User: The target is the ribosomal processing cysteine protease Prp from Bacillota.

Target sequence: MTEVVLFRDTEHNIVGYVAEGHSGYGEHGEDIVCAAISVLTQTALLSLNRVCEIREKDIEFELEDGYIRAMLSGDIEAEAREKANIVLGSMTVGLESVAEQYPDFITLKYREVD

Starting nanobody, the first parent sequence: EVQLQASGGGFVQPGGSLRLSCAASGSISGLNAIGWFRQAPGKEREFVSAILVQFESGSYYADSVKGRFTISRDNSKNTVYLQMNSLRAEDTATYYCAPTLLLGSARSVAYWGQGTQVTVSS

This is the structural model for those sequences.
């Protein structure tokens, strides 16, 4: 079971996420879900830098075995933030699709931040 | 198309050090992460350490090696290194480097190249 938390601002834009799961890929179907979540969350993190041109120092992130966290931080220019909203929105669409199709393997939650 | 070749293994006494190299045959810029994995006889391959290709601070480690091992890269040489310090008998294994889609998971590796043997013994 993987738990994914999406953090939203008051305009409903995603500003960060945490994904945490079991370290073992043992059950049928669980490997597929873990792979999907990992690609979606990793690609989003890389895209904040590569596509949105947000500097590494303006992204708070933490990586461990079976764990990824990323949060937009610092003063991010409006244009880069609009690109980030699109990138993180695309990741969210993917995660929602996985959660709808595989409800026994993923819990998707939203949290508001101010 | 990008091939990763691990090297630098050997025999070392407990407490000793080795530096492993993972040389890429071409640009690694299209990869998400490069990881080190190891396999002791009779055990499954396990994660050791990984680095996100485009981030300077994107490295992380299995708990069993934190504080003893350091992963790094030299972009000018398309090479990732694993500096292993304070080696212990339980670090004895064949070490592999590979591109990975899942951070910290050997199951995300599509192909394994040749490994390099590390033997820690008095």
């Amino acid at each position: 079971m993987t738990e994914v938390v999406l953090f939203r601002d008051t305009e409903h834009n995603i500003v960060g996420y945490v994904a945490e799961g079991h370290s073992g890929y043992g059950e049928h179907g669980e490997d597929i879900v873990c792979a999907a979540i990992s690609v979606l969350t990793q690609t989003a993190l890389l895209s904040l830098n590569r596509v949105c041109e947000i500097r590494e120092k303006d992204i708070e992130f933490e990586l461990e075995d079976g764990y990824i966290r990323a949060m937009l931080s610092g003063d991010i220019e409006a244009e880069a933030r609009e690109k980030a909203n699109i990138v993180l929105g695309s990741m969210t669409v993917g995660l929602e699709s996985v959660a709808e199709q595989y409800p026994d393997f993923i819990t998707l939650k939203y949290r508001e931040v101010d | 198309e990008v091939q990763l070749q691990a090297s630098g293994g050997g025999f070392v006494q407990p407490g000793g050090s080795l530096r492993l190299s993972c040389a890429a045959s071409g640009s690694i810029s299209g990869l998400n992460a490069i990881g080190w994995f190891r396999q002791a006889p009779g055990k499954e391959r396990e994660f050791v350490s990984a680095i996100l290709v485009q981030f300077e601070s994107g490295s992380y480690y299995a708990d069993s090696v934190k504080g003893r091992f350091t992963i790094s890269r030299d972009n000018s040489k398309n090479t990732v290194y694993l500096q292993m310090n304070s080696l212990r008998a339980e670090d004895t294994a064949t070490y592999y480097c590979a591109p990975t889609l899942l951070l910290g998971s050997a199951r995300s590796v599509a192909y394994w190249g040749q490994g390099t043997q590390v033997t820690v013994s008095s």

Every structure and outcome discussed here is a prediction model's view of the interface; nothing was measured in a laboratory. Counting residues sequentially along each chain, step 1 makes three changes: Glu56Lys and Gly58Ala in CDR2, and Leu102Pro in CDR3. How does it fare?

Model: It comes out behind in the prediction, so the parent sequence stays. In the parent, the binder's Glu56 makes a backbone hydrogen bond to the target's Glu56, Gly58 lightly touches the target's Phe61 and Leu63, and Leu102 packs against its Ala35. With the changes, the model finds no clear placement for the binder. Proline stiffens a loop, which may contribute, but the three changes can't be separated.

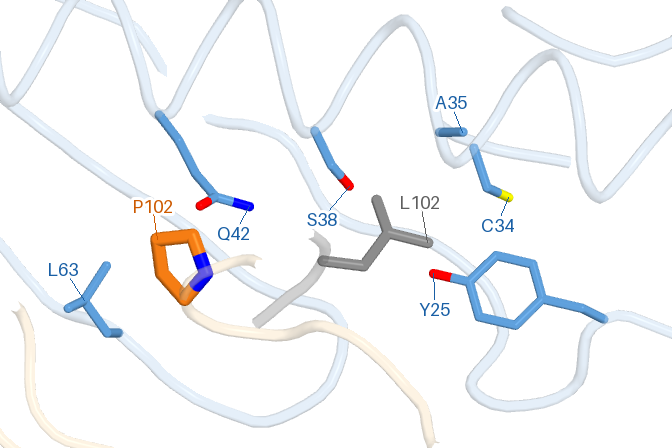
Leu102Pro, laid onto the earlier design's pose, with the old side chain in gray, the new one in orange and target residues including Ala35, Ser38 and Gln42 in blue. The close-ups each come from a single predicted structure, whose polar contacts are dashed; the text counts only contacts that most of the models share.

User: Step 2 makes one change in CDR2, Phe55Ile. Both side chains are hydrophobic, so does the swap matter?

Model: A great deal: the variant comes out far behind. Phe55 lies against the target's Leu45, Leu46, Asn49, Glu56 and Phe61, and with isoleucine the model no longer settles on a clear pose. Since this is the only change, the loss belongs to it. Isoleucine is smaller and not aromatic, so it probably fills this site less well. Phe55 stays.

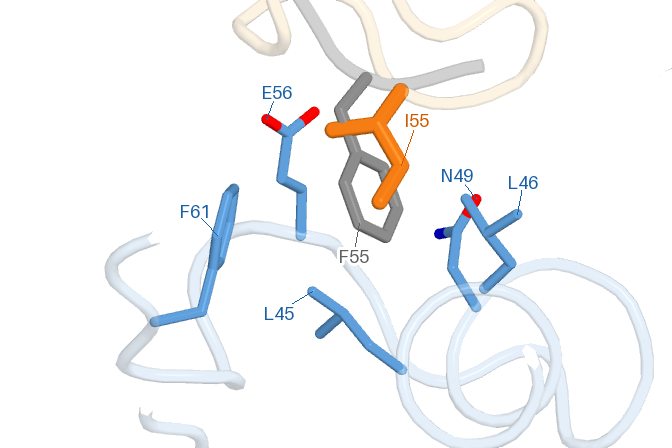
Phe55Ile beside the target's Leu45, Leu46, Asn49, Glu56 and Phe61.

User: Step 3 tries tyrosine twice in CDR2, Leu52Tyr and Phe55Tyr, with Leu101Ile in CDR3. What happens?

Model: This one is predicted to bind more weakly than the parent sequence, which is kept. Yet the contacts look richer. Leu52 packs only on the target's Leu63, while Tyr52 also reaches Gln42, Leu45 and Leu46 and hydrogen-bonds to Gln42. Tyr55 keeps the packing of Phe55, adds the target's Ile59 and hydrogen-bonds to the backbone of Leu45. Ile101, like Leu101 before it, makes only light contact. The contacts don't explain the result.

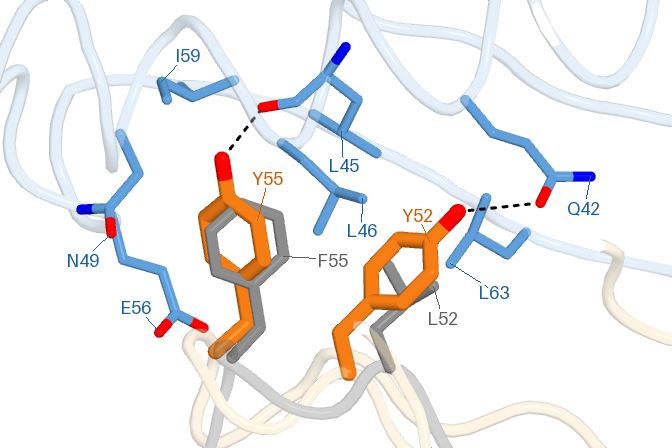
Leu52Tyr and Phe55Tyr near the target's Gln42, Leu45, Leu46 and Leu63.

User: Step 4 combines Ser57Leu in CDR2 with Leu103Pro and Gly104Pro in CDR3. Does the binder tolerate them?

Model: No, it falls far behind in the prediction, and no clear pose remains. Ser57 hydrogen-bonds to the target's Glu56 through both backbone and side chain, Leu103 packs on Gln42, and Gly104 sits lightly by Asp65. A leucine side chain cannot hydrogen-bond, so part of the Ser57 contact must go. How much each change costs is unknown. The parent sequence is still the starting one.

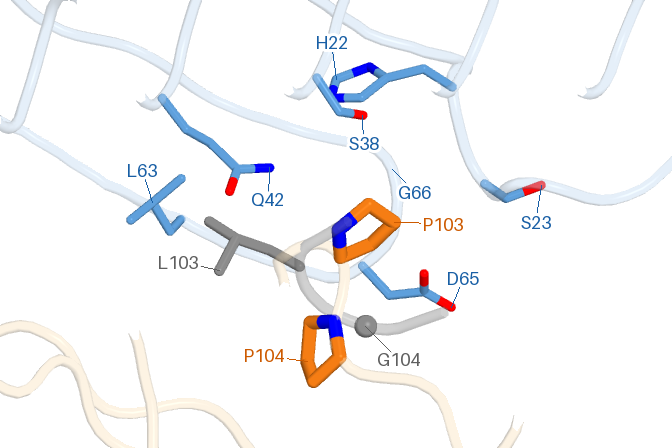
Leu103Pro and Gly104Pro near the target's Ser38, Gln42, Asp65 and Gly66.

User: Step 5 is a single change in CDR1, Asn32Phe. What does a large aromatic do there?

Model: It comes out ahead, and Phe32 is carried forward in a new parent sequence. Asn32 packed on the target's Leu46; Phe32 packs on Val39 and Thr43 instead. CDR3 responds too: Leu102 gains backbone hydrogen bonds to the target's Ser38 and Gly66 and packs on Tyr67. A likely reason is that a hydrophobic ring suits this helical surface better than a small polar side chain.

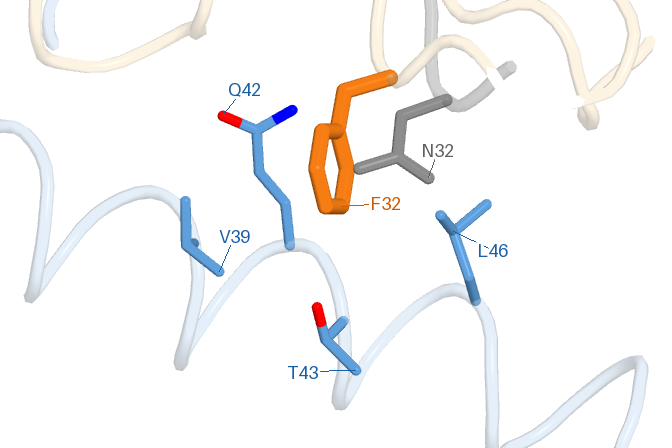
Asn32Phe beside the target's Val39, Gln42, Thr43 and Leu46.

User: On that parent, step 6 trims one CDR3 side chain, Leu102Ala. Is the leucine needed?

Model: In this parent, it seems so: the variant comes out far behind, without a clear pose. Leu102 packs on the target's Gln42, Tyr67 and Ile68, while its backbone hydrogen-bonds to Ser38, Gln42 and Gly66. Alanine still has a backbone to offer but much less hydrophobic surface, which may be what this arrangement of the loop lacks. Leu102 remains.

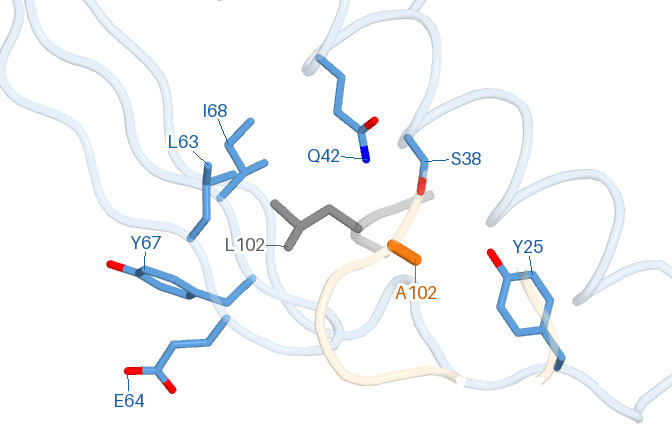
Leu102Ala near the target's Ser38, Gln42, Tyr67 and Ile68.

User: Step 7 changes all three loops: Phe32Val, Ser57Pro and Leu103Thr. Where does that leave the binder?

Model: Far behind, again with no clear pose. Three working contacts are altered at once. Phe32 packs on the target's Val39 and Thr43, Ser57 hydrogen-bonds to Glu56, and Leu103 now packs on Ala19, Ile37, Ser38, Gly66 and Tyr67 with a backbone hydrogen bond to Ser38. Valine and threonine are both smaller than what they replace, so lost packing is a plausible cause, though the blame can't be divided. The parent sequence is unchanged.

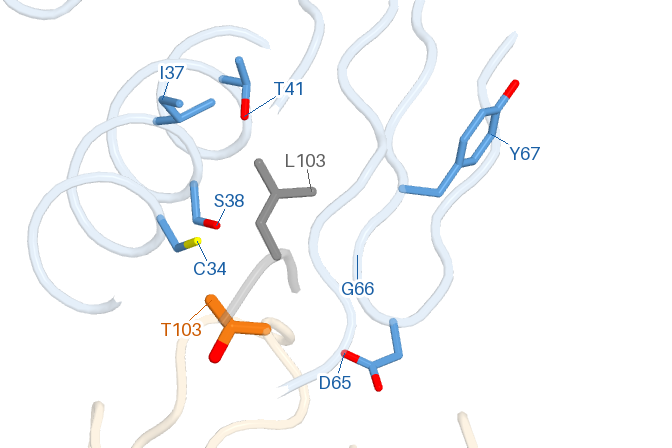
Leu103Thr near the target's Ile37, Ser38, Gly66 and Tyr67.

User: Step 8 works within CDR3: Leu101Asn, Ser105Arg and Arg107Met. What is the effect?

Model: It is predicted to bind more weakly, and the parent sequence holds. Leu101 packs on the target's Ala35, Ser38 and Val39; Asn101 keeps only Ser38, adding a hydrogen bond. Ser105 gives up a hydrogen bond to Asp65, and Arg105 packs on Tyr25. Arg107 had a salt bridge with Asp31 and hydrogen bonds to the backbone of His22 and Gly24, whereas Met107 packs on Ala35. Methionine has no charge to pair with Asp31, which may be part of the loss.

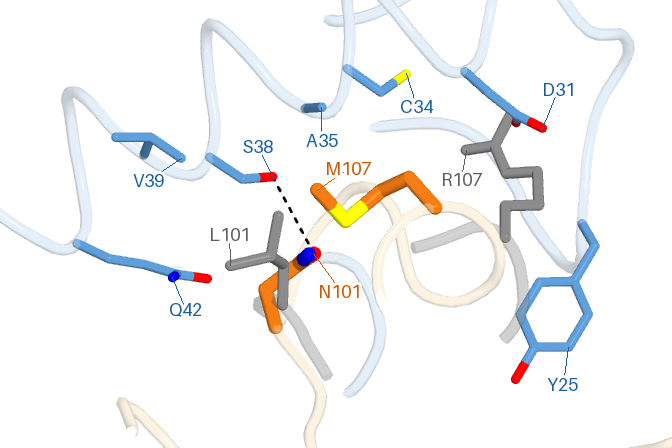
Leu101Asn and Arg107Met near the target's Tyr25, Asp31, Ala35 and Ser38.

User: Step 9 joins Ala33Gln in CDR1 to Leu103Ile and Ser108Gly in CDR3. How does the trio do?

Model: It comes out ahead, so all three changes enter the parent sequence. Ala33 had no steady contact, but Gln33 hydrogen-bonds to the target's Gln42. Ile103 leaves most of Leu103's neighbors, packing on Gln42 and Ile68 with a backbone hydrogen bond to Gly66. Position 108 has no steady contact either way. Elsewhere, Gln54 gains hydrogen bonds to Asn49 and the backbone of Leu46, while Leu101 loses its packing on Ala35 and Ser38. The new polar contact at 33 may help, but nothing isolates it.

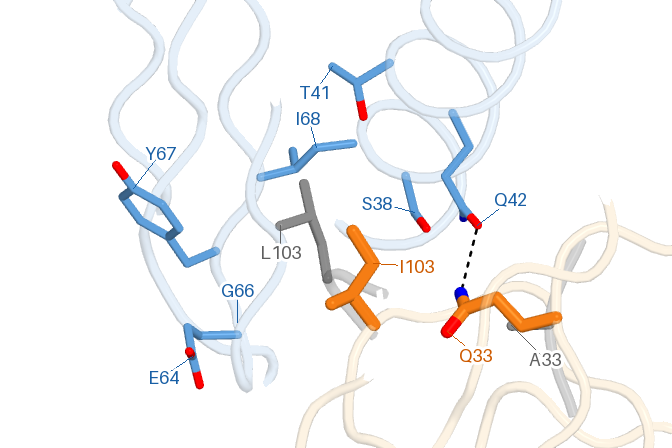
Ala33Gln and Leu103Ile near the target's Gln42, Gly66, Tyr67 and Ile68.

User: Step 10 puts leucine back with Ile103Leu, and adds Thr100Ser and Leu102Ala, all in CDR3. Better or worse?

Model: Worse: it comes out behind in the prediction, and Ile103 stays. Leu103 makes the same contacts as Ile103 here. Ala102 just brushes the target's Ser38, where Leu102 packed on Ala35, and residue 100 has no steady contact before or after. In CDR2, Gln54 loses its hydrogen bonds to Asn49 and the backbone of Leu46. Less hydrophobic surface at 102 could matter, but the changes came together.

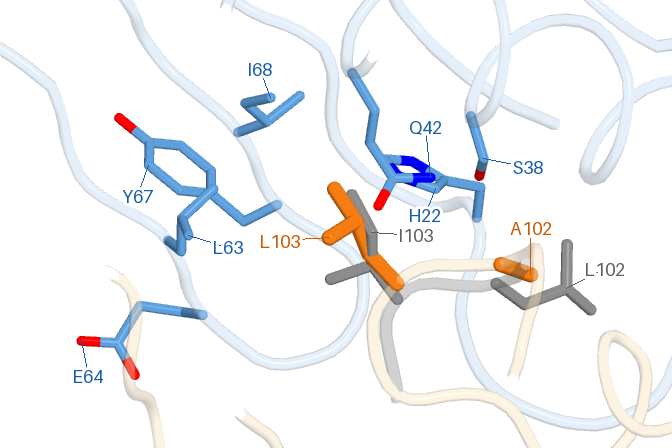
Leu102Ala and Ile103Leu near the target's Ser38, Gln42, Tyr67 and Ile68.

User: Step 11 makes Gln54Ile and Phe55Thr in CDR2, and Leu102Ser in CDR3. What becomes of the interface?

Model: The model no longer finds a clear one, and the variant lands far behind. Gln54 hydrogen-bonds to the target's Asn49, Arg50 and the backbone of Leu46; isoleucine's side chain can do none of that. Phe55 still covers Leu45, Leu46, Asn49, Glu56 and Phe61, and threonine is both smaller and more polar. Leu102 packs on Ala35. These losses probably add up, in unknown shares. The parent sequence stands.

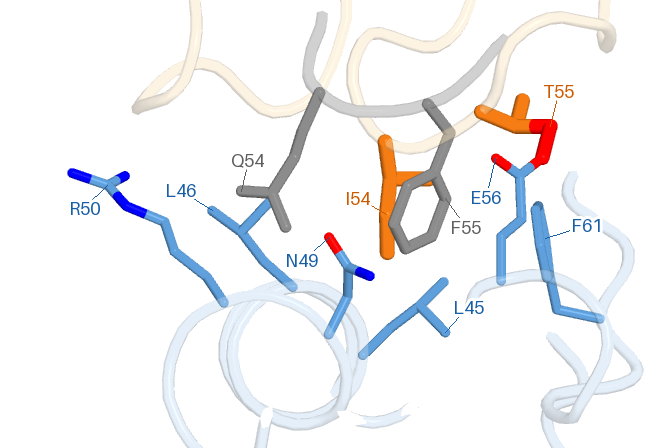
Gln54Ile and Phe55Thr near the target's Leu46, Asn49, Arg50 and Phe61.

User: Step 12 takes Ser29Ala in CDR1, Leu52Gln in CDR2 and Arg107Glu in CDR3. How does that turn out?

Model: Far behind, with no clear pose. Ser29 uses its backbone to hydrogen-bond to the target's Arg50, and Leu52 packs on Phe61 and Leu63. Arg107 forms a salt bridge with Asp31. Glutamate reverses the charge at 107, so it would be expected to repel Asp31, although the other two changes may also weigh in. Nothing is carried forward.

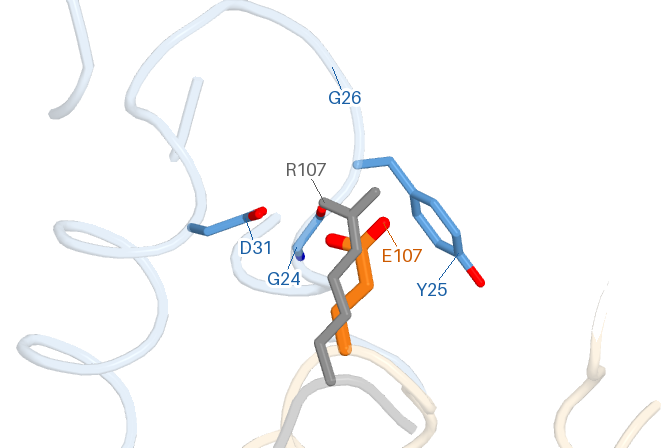
Arg107Glu near the target's Gly24, Tyr25 and Asp31.

User: Step 13 repeats Leu102Ala and Ile103Leu from step 10, this time with Val109Pro near the end of CDR3 and Thr100 left alone. Does the company matter?

Model: Apparently so, because this version comes out ahead and all three changes join the parent sequence. The pose shifts. Ala102 now forms backbone hydrogen bonds to the target's Gln42 and Gly66 and packs on Gln42 and Ile68. Leu103 settles among Ala19, Glu20, Ile37, Gly66 and Tyr67, with a backbone hydrogen bond to Ser38. Residue 109 has no steady contact before or after, so the contacts don't show why this set differs from step 10.

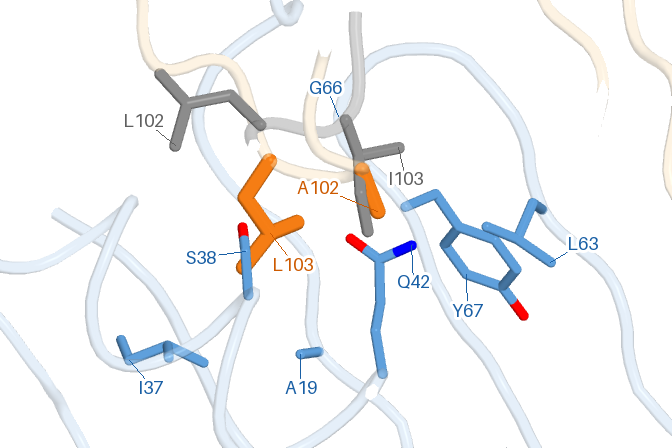
Leu102Ala and Ile103Leu near the target's Ala19, Ile37, Ser38 and Tyr67.

User: Step 14 makes Phe32Gly in CDR1, Phe55Leu in CDR2 and Arg107Pro in CDR3. Can the binder spare two aromatics?

Model: The prediction puts it behind, and the parent sequence is kept. Phe32 packs on the target's Val39, Gln42 and Leu46, but Gly32 has no steady contact. Leu55 holds on to Leu45, Leu46, Glu56 and Phe61 and loses Asn49. Arg107 has no steady contact in this parent, and Pro107 packs on Asp31. Glycine has no side chain to cover the helix, a likely part of the loss, though the pose also shifts.

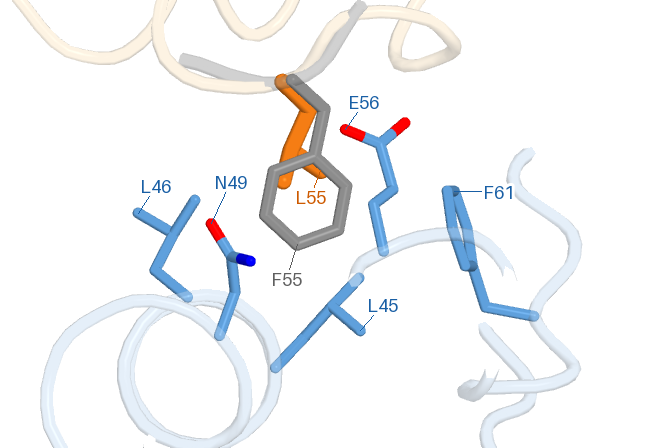
Phe55Leu beside the target's Leu45, Leu46, Asn49, Glu56 and Phe61.

User: Step 15 enlarges CDR3 with Leu103Tyr and Gly104His, and makes Leu52Ile in CDR2. Does the extra size help?

Model: It comes out far behind. Tyr103 hydrogen-bonds to the target's Thr2 and packs on Ser38, Gly66, Tyr67 and Ile68, but gives up Ala19, Glu20 and Ile37. His104 packs on Cys34, and Ile52 keeps Leu63 while adding Phe61. Ala102 loses its backbone hydrogen bond to Gly66. Tyrosine may be too large or too polar for leucine's place, but three changes came together. Leu103 stays.

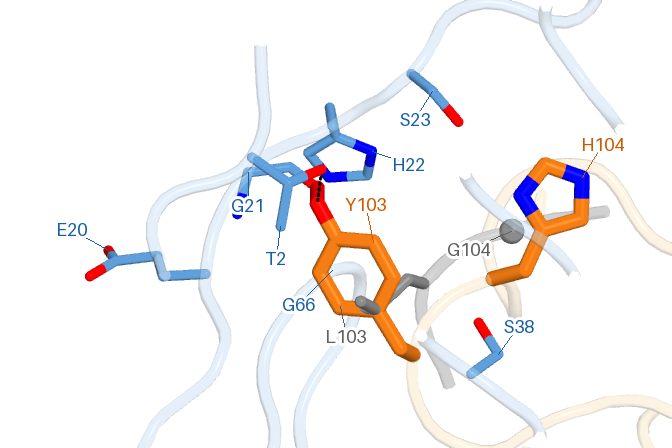
Leu103Tyr and Gly104His near the target's Thr2, Glu20, Ser38 and Gly66.

User: Step 16 is one change in CDR2, Glu56Asn. The binder's Glu56 contacts the target through its backbone, so is the side chain free to vary?

Model: Not according to the prediction, which places the variant behind. Asn56 does keep the backbone hydrogen bond to the target's Glu56. Small shifts appear elsewhere: Phe32 trades Val39 for Thr43, and Ala102 no longer packs on Gln42. The change removes a negative charge, but the contacts don't show why that should matter. Glu56 is retained.

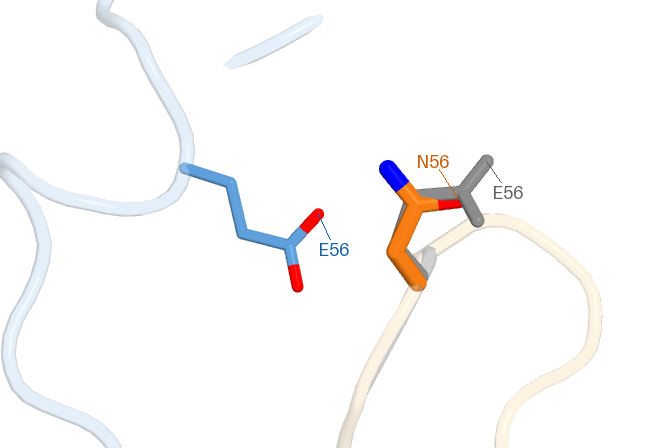
Glu56Asn beside the target's Glu56.

User: Step 17 tests CDR3 with a single polar change, Leu103Gln. Can glutamine take leucine's place?

Model: Not well: it is predicted to bind more weakly. Leu103 packs firmly among the target's Ala19, Glu20, Ile37, Gly66 and Tyr67, while Gln103 makes only light, scattered contacts. Ala102 also loses its backbone hydrogen bond to Gln42. A polar side chain probably suits this largely hydrophobic site poorly, and here the change stands alone. The parent sequence remains.

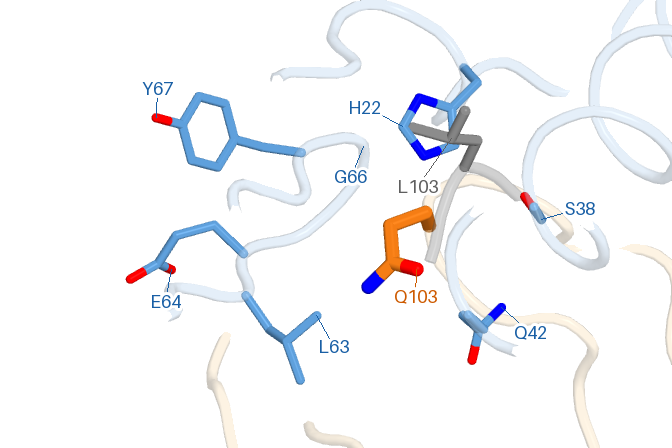
Leu103Gln near the target's Ser38, Gln42, Gly66 and Tyr67.

User: Step 18 places a charge at the same position, Leu103Arg. What then?

Model: The variant drops far behind. Arg103 hydrogen-bonds to the backbone of the target's Gly21 and packs on Gly66 and Ile68, but leucine's packing on Ala19, Ile37 and Tyr67 is gone. The pose shifts, and Leu101 loses Ala35. A long, charged side chain is likely a poor match for a site that held leucine. Leu103 is kept again.

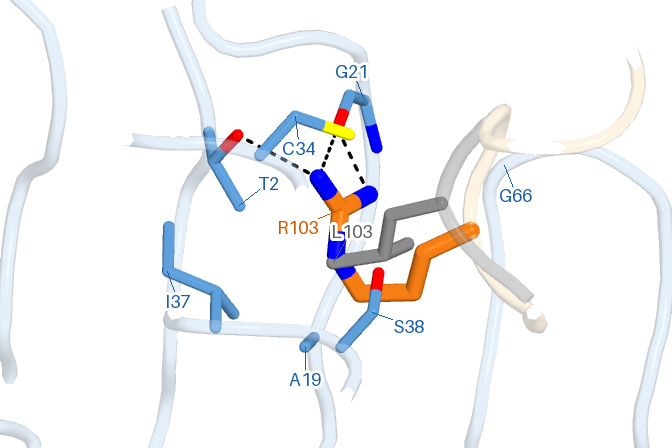
Leu103Arg near the target's Gly21, Ile37, Ser38 and Gly66.

User: Step 19 makes Ala102Leu, Gly104Leu and Ala106Gly in CDR3. Does more hydrophobic surface pay off now?

Model: No, it comes out behind. Leu102 keeps the backbone hydrogen bond to the target's Gln42 and adds packing on Leu63 and Tyr67, but the one to Gly66 is lost. Leu104 packs on Ala35, residue 106 has no steady contact either way, and Ser105 gains a hydrogen bond to Asp65. With so much gained, the contacts don't account for the result.

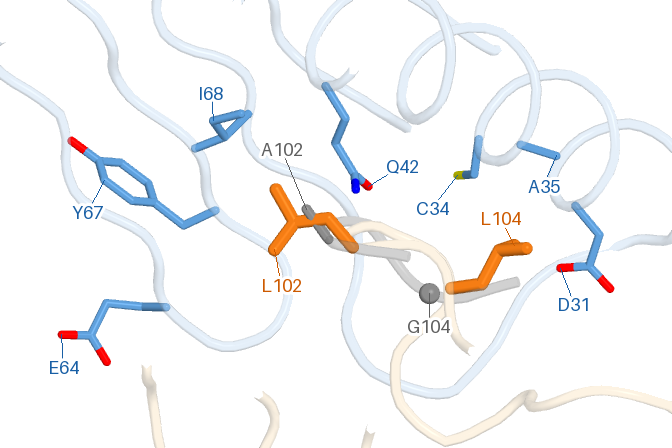
Ala102Leu and Gly104Leu near the target's Ala35, Gln42, Tyr67 and Ile68.

User: Which sequence is best overall, then?

Model: The one from step 13, predicted to bind far more tightly than the starting design. It carries Asn32Phe, Ala33Gln, Leu102Ala, Ser108Gly and Val109Pro; position 103 went to isoleucine and back to leucine.

Best predicted sequence: EVQLQASGGGFVQPGGSLRLSCAASGSISGLFQIGWFRQAPGKEREFVSAILVQFESGSYYADSVKGRFTISRDNSKNTVYLQMNSLRAEDTATYYCAPTLALGSARGPAYWGQGTQVTVSS

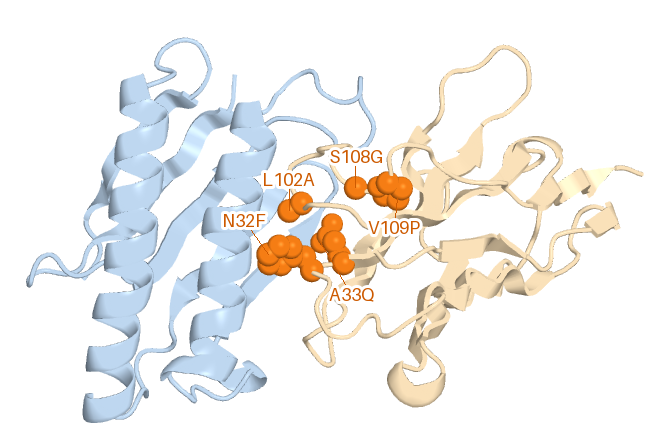
The whole complex, with the target in pale blue, the binder in pale orange and the side chains that differ from the start as orange spheres.

User: What does this target want from a binder?

Model: The predictions favor hydrophobic side chains at a few key positions, framed by polar contacts. The clearest case is Phe55, which covers the target's Leu45, Leu46 and Phe61. Isoleucine alone costs a lot there, and tyrosine, leucine and threonine all sat in sets that fell behind. At 32, phenylalanine beats asparagine on its own, and the sets with valine or glycine lost ground.

Position 103 favors a medium-sized hydrophobic residue. Leucine fits the current pose, and isoleucine served in an earlier one. Glutamine and arginine each failed alone, while proline, threonine and tyrosine did so in company. Position 102 depends on context: alanine was poor in two settings and part of the best design in another.

Among the polar contacts, the predictions favor keeping Ser57, which hydrogen-bonds to the target's Glu56, and Gln54, which reaches Arg50, though both were tested only in groups. Gln33 pairs with the target's Gln42, but its own share of the gain is unknown. Glu56 is worth keeping, even if the contacts don't say why. Lys66, which forms a salt bridge with the target's Glu64, was never varied.

What to avoid is a polar or charged side chain at 103, a smaller one at 55, and, more tentatively, proline at 102 to 104. Added contacts are no guarantee either: several variants gained some and still came out behind.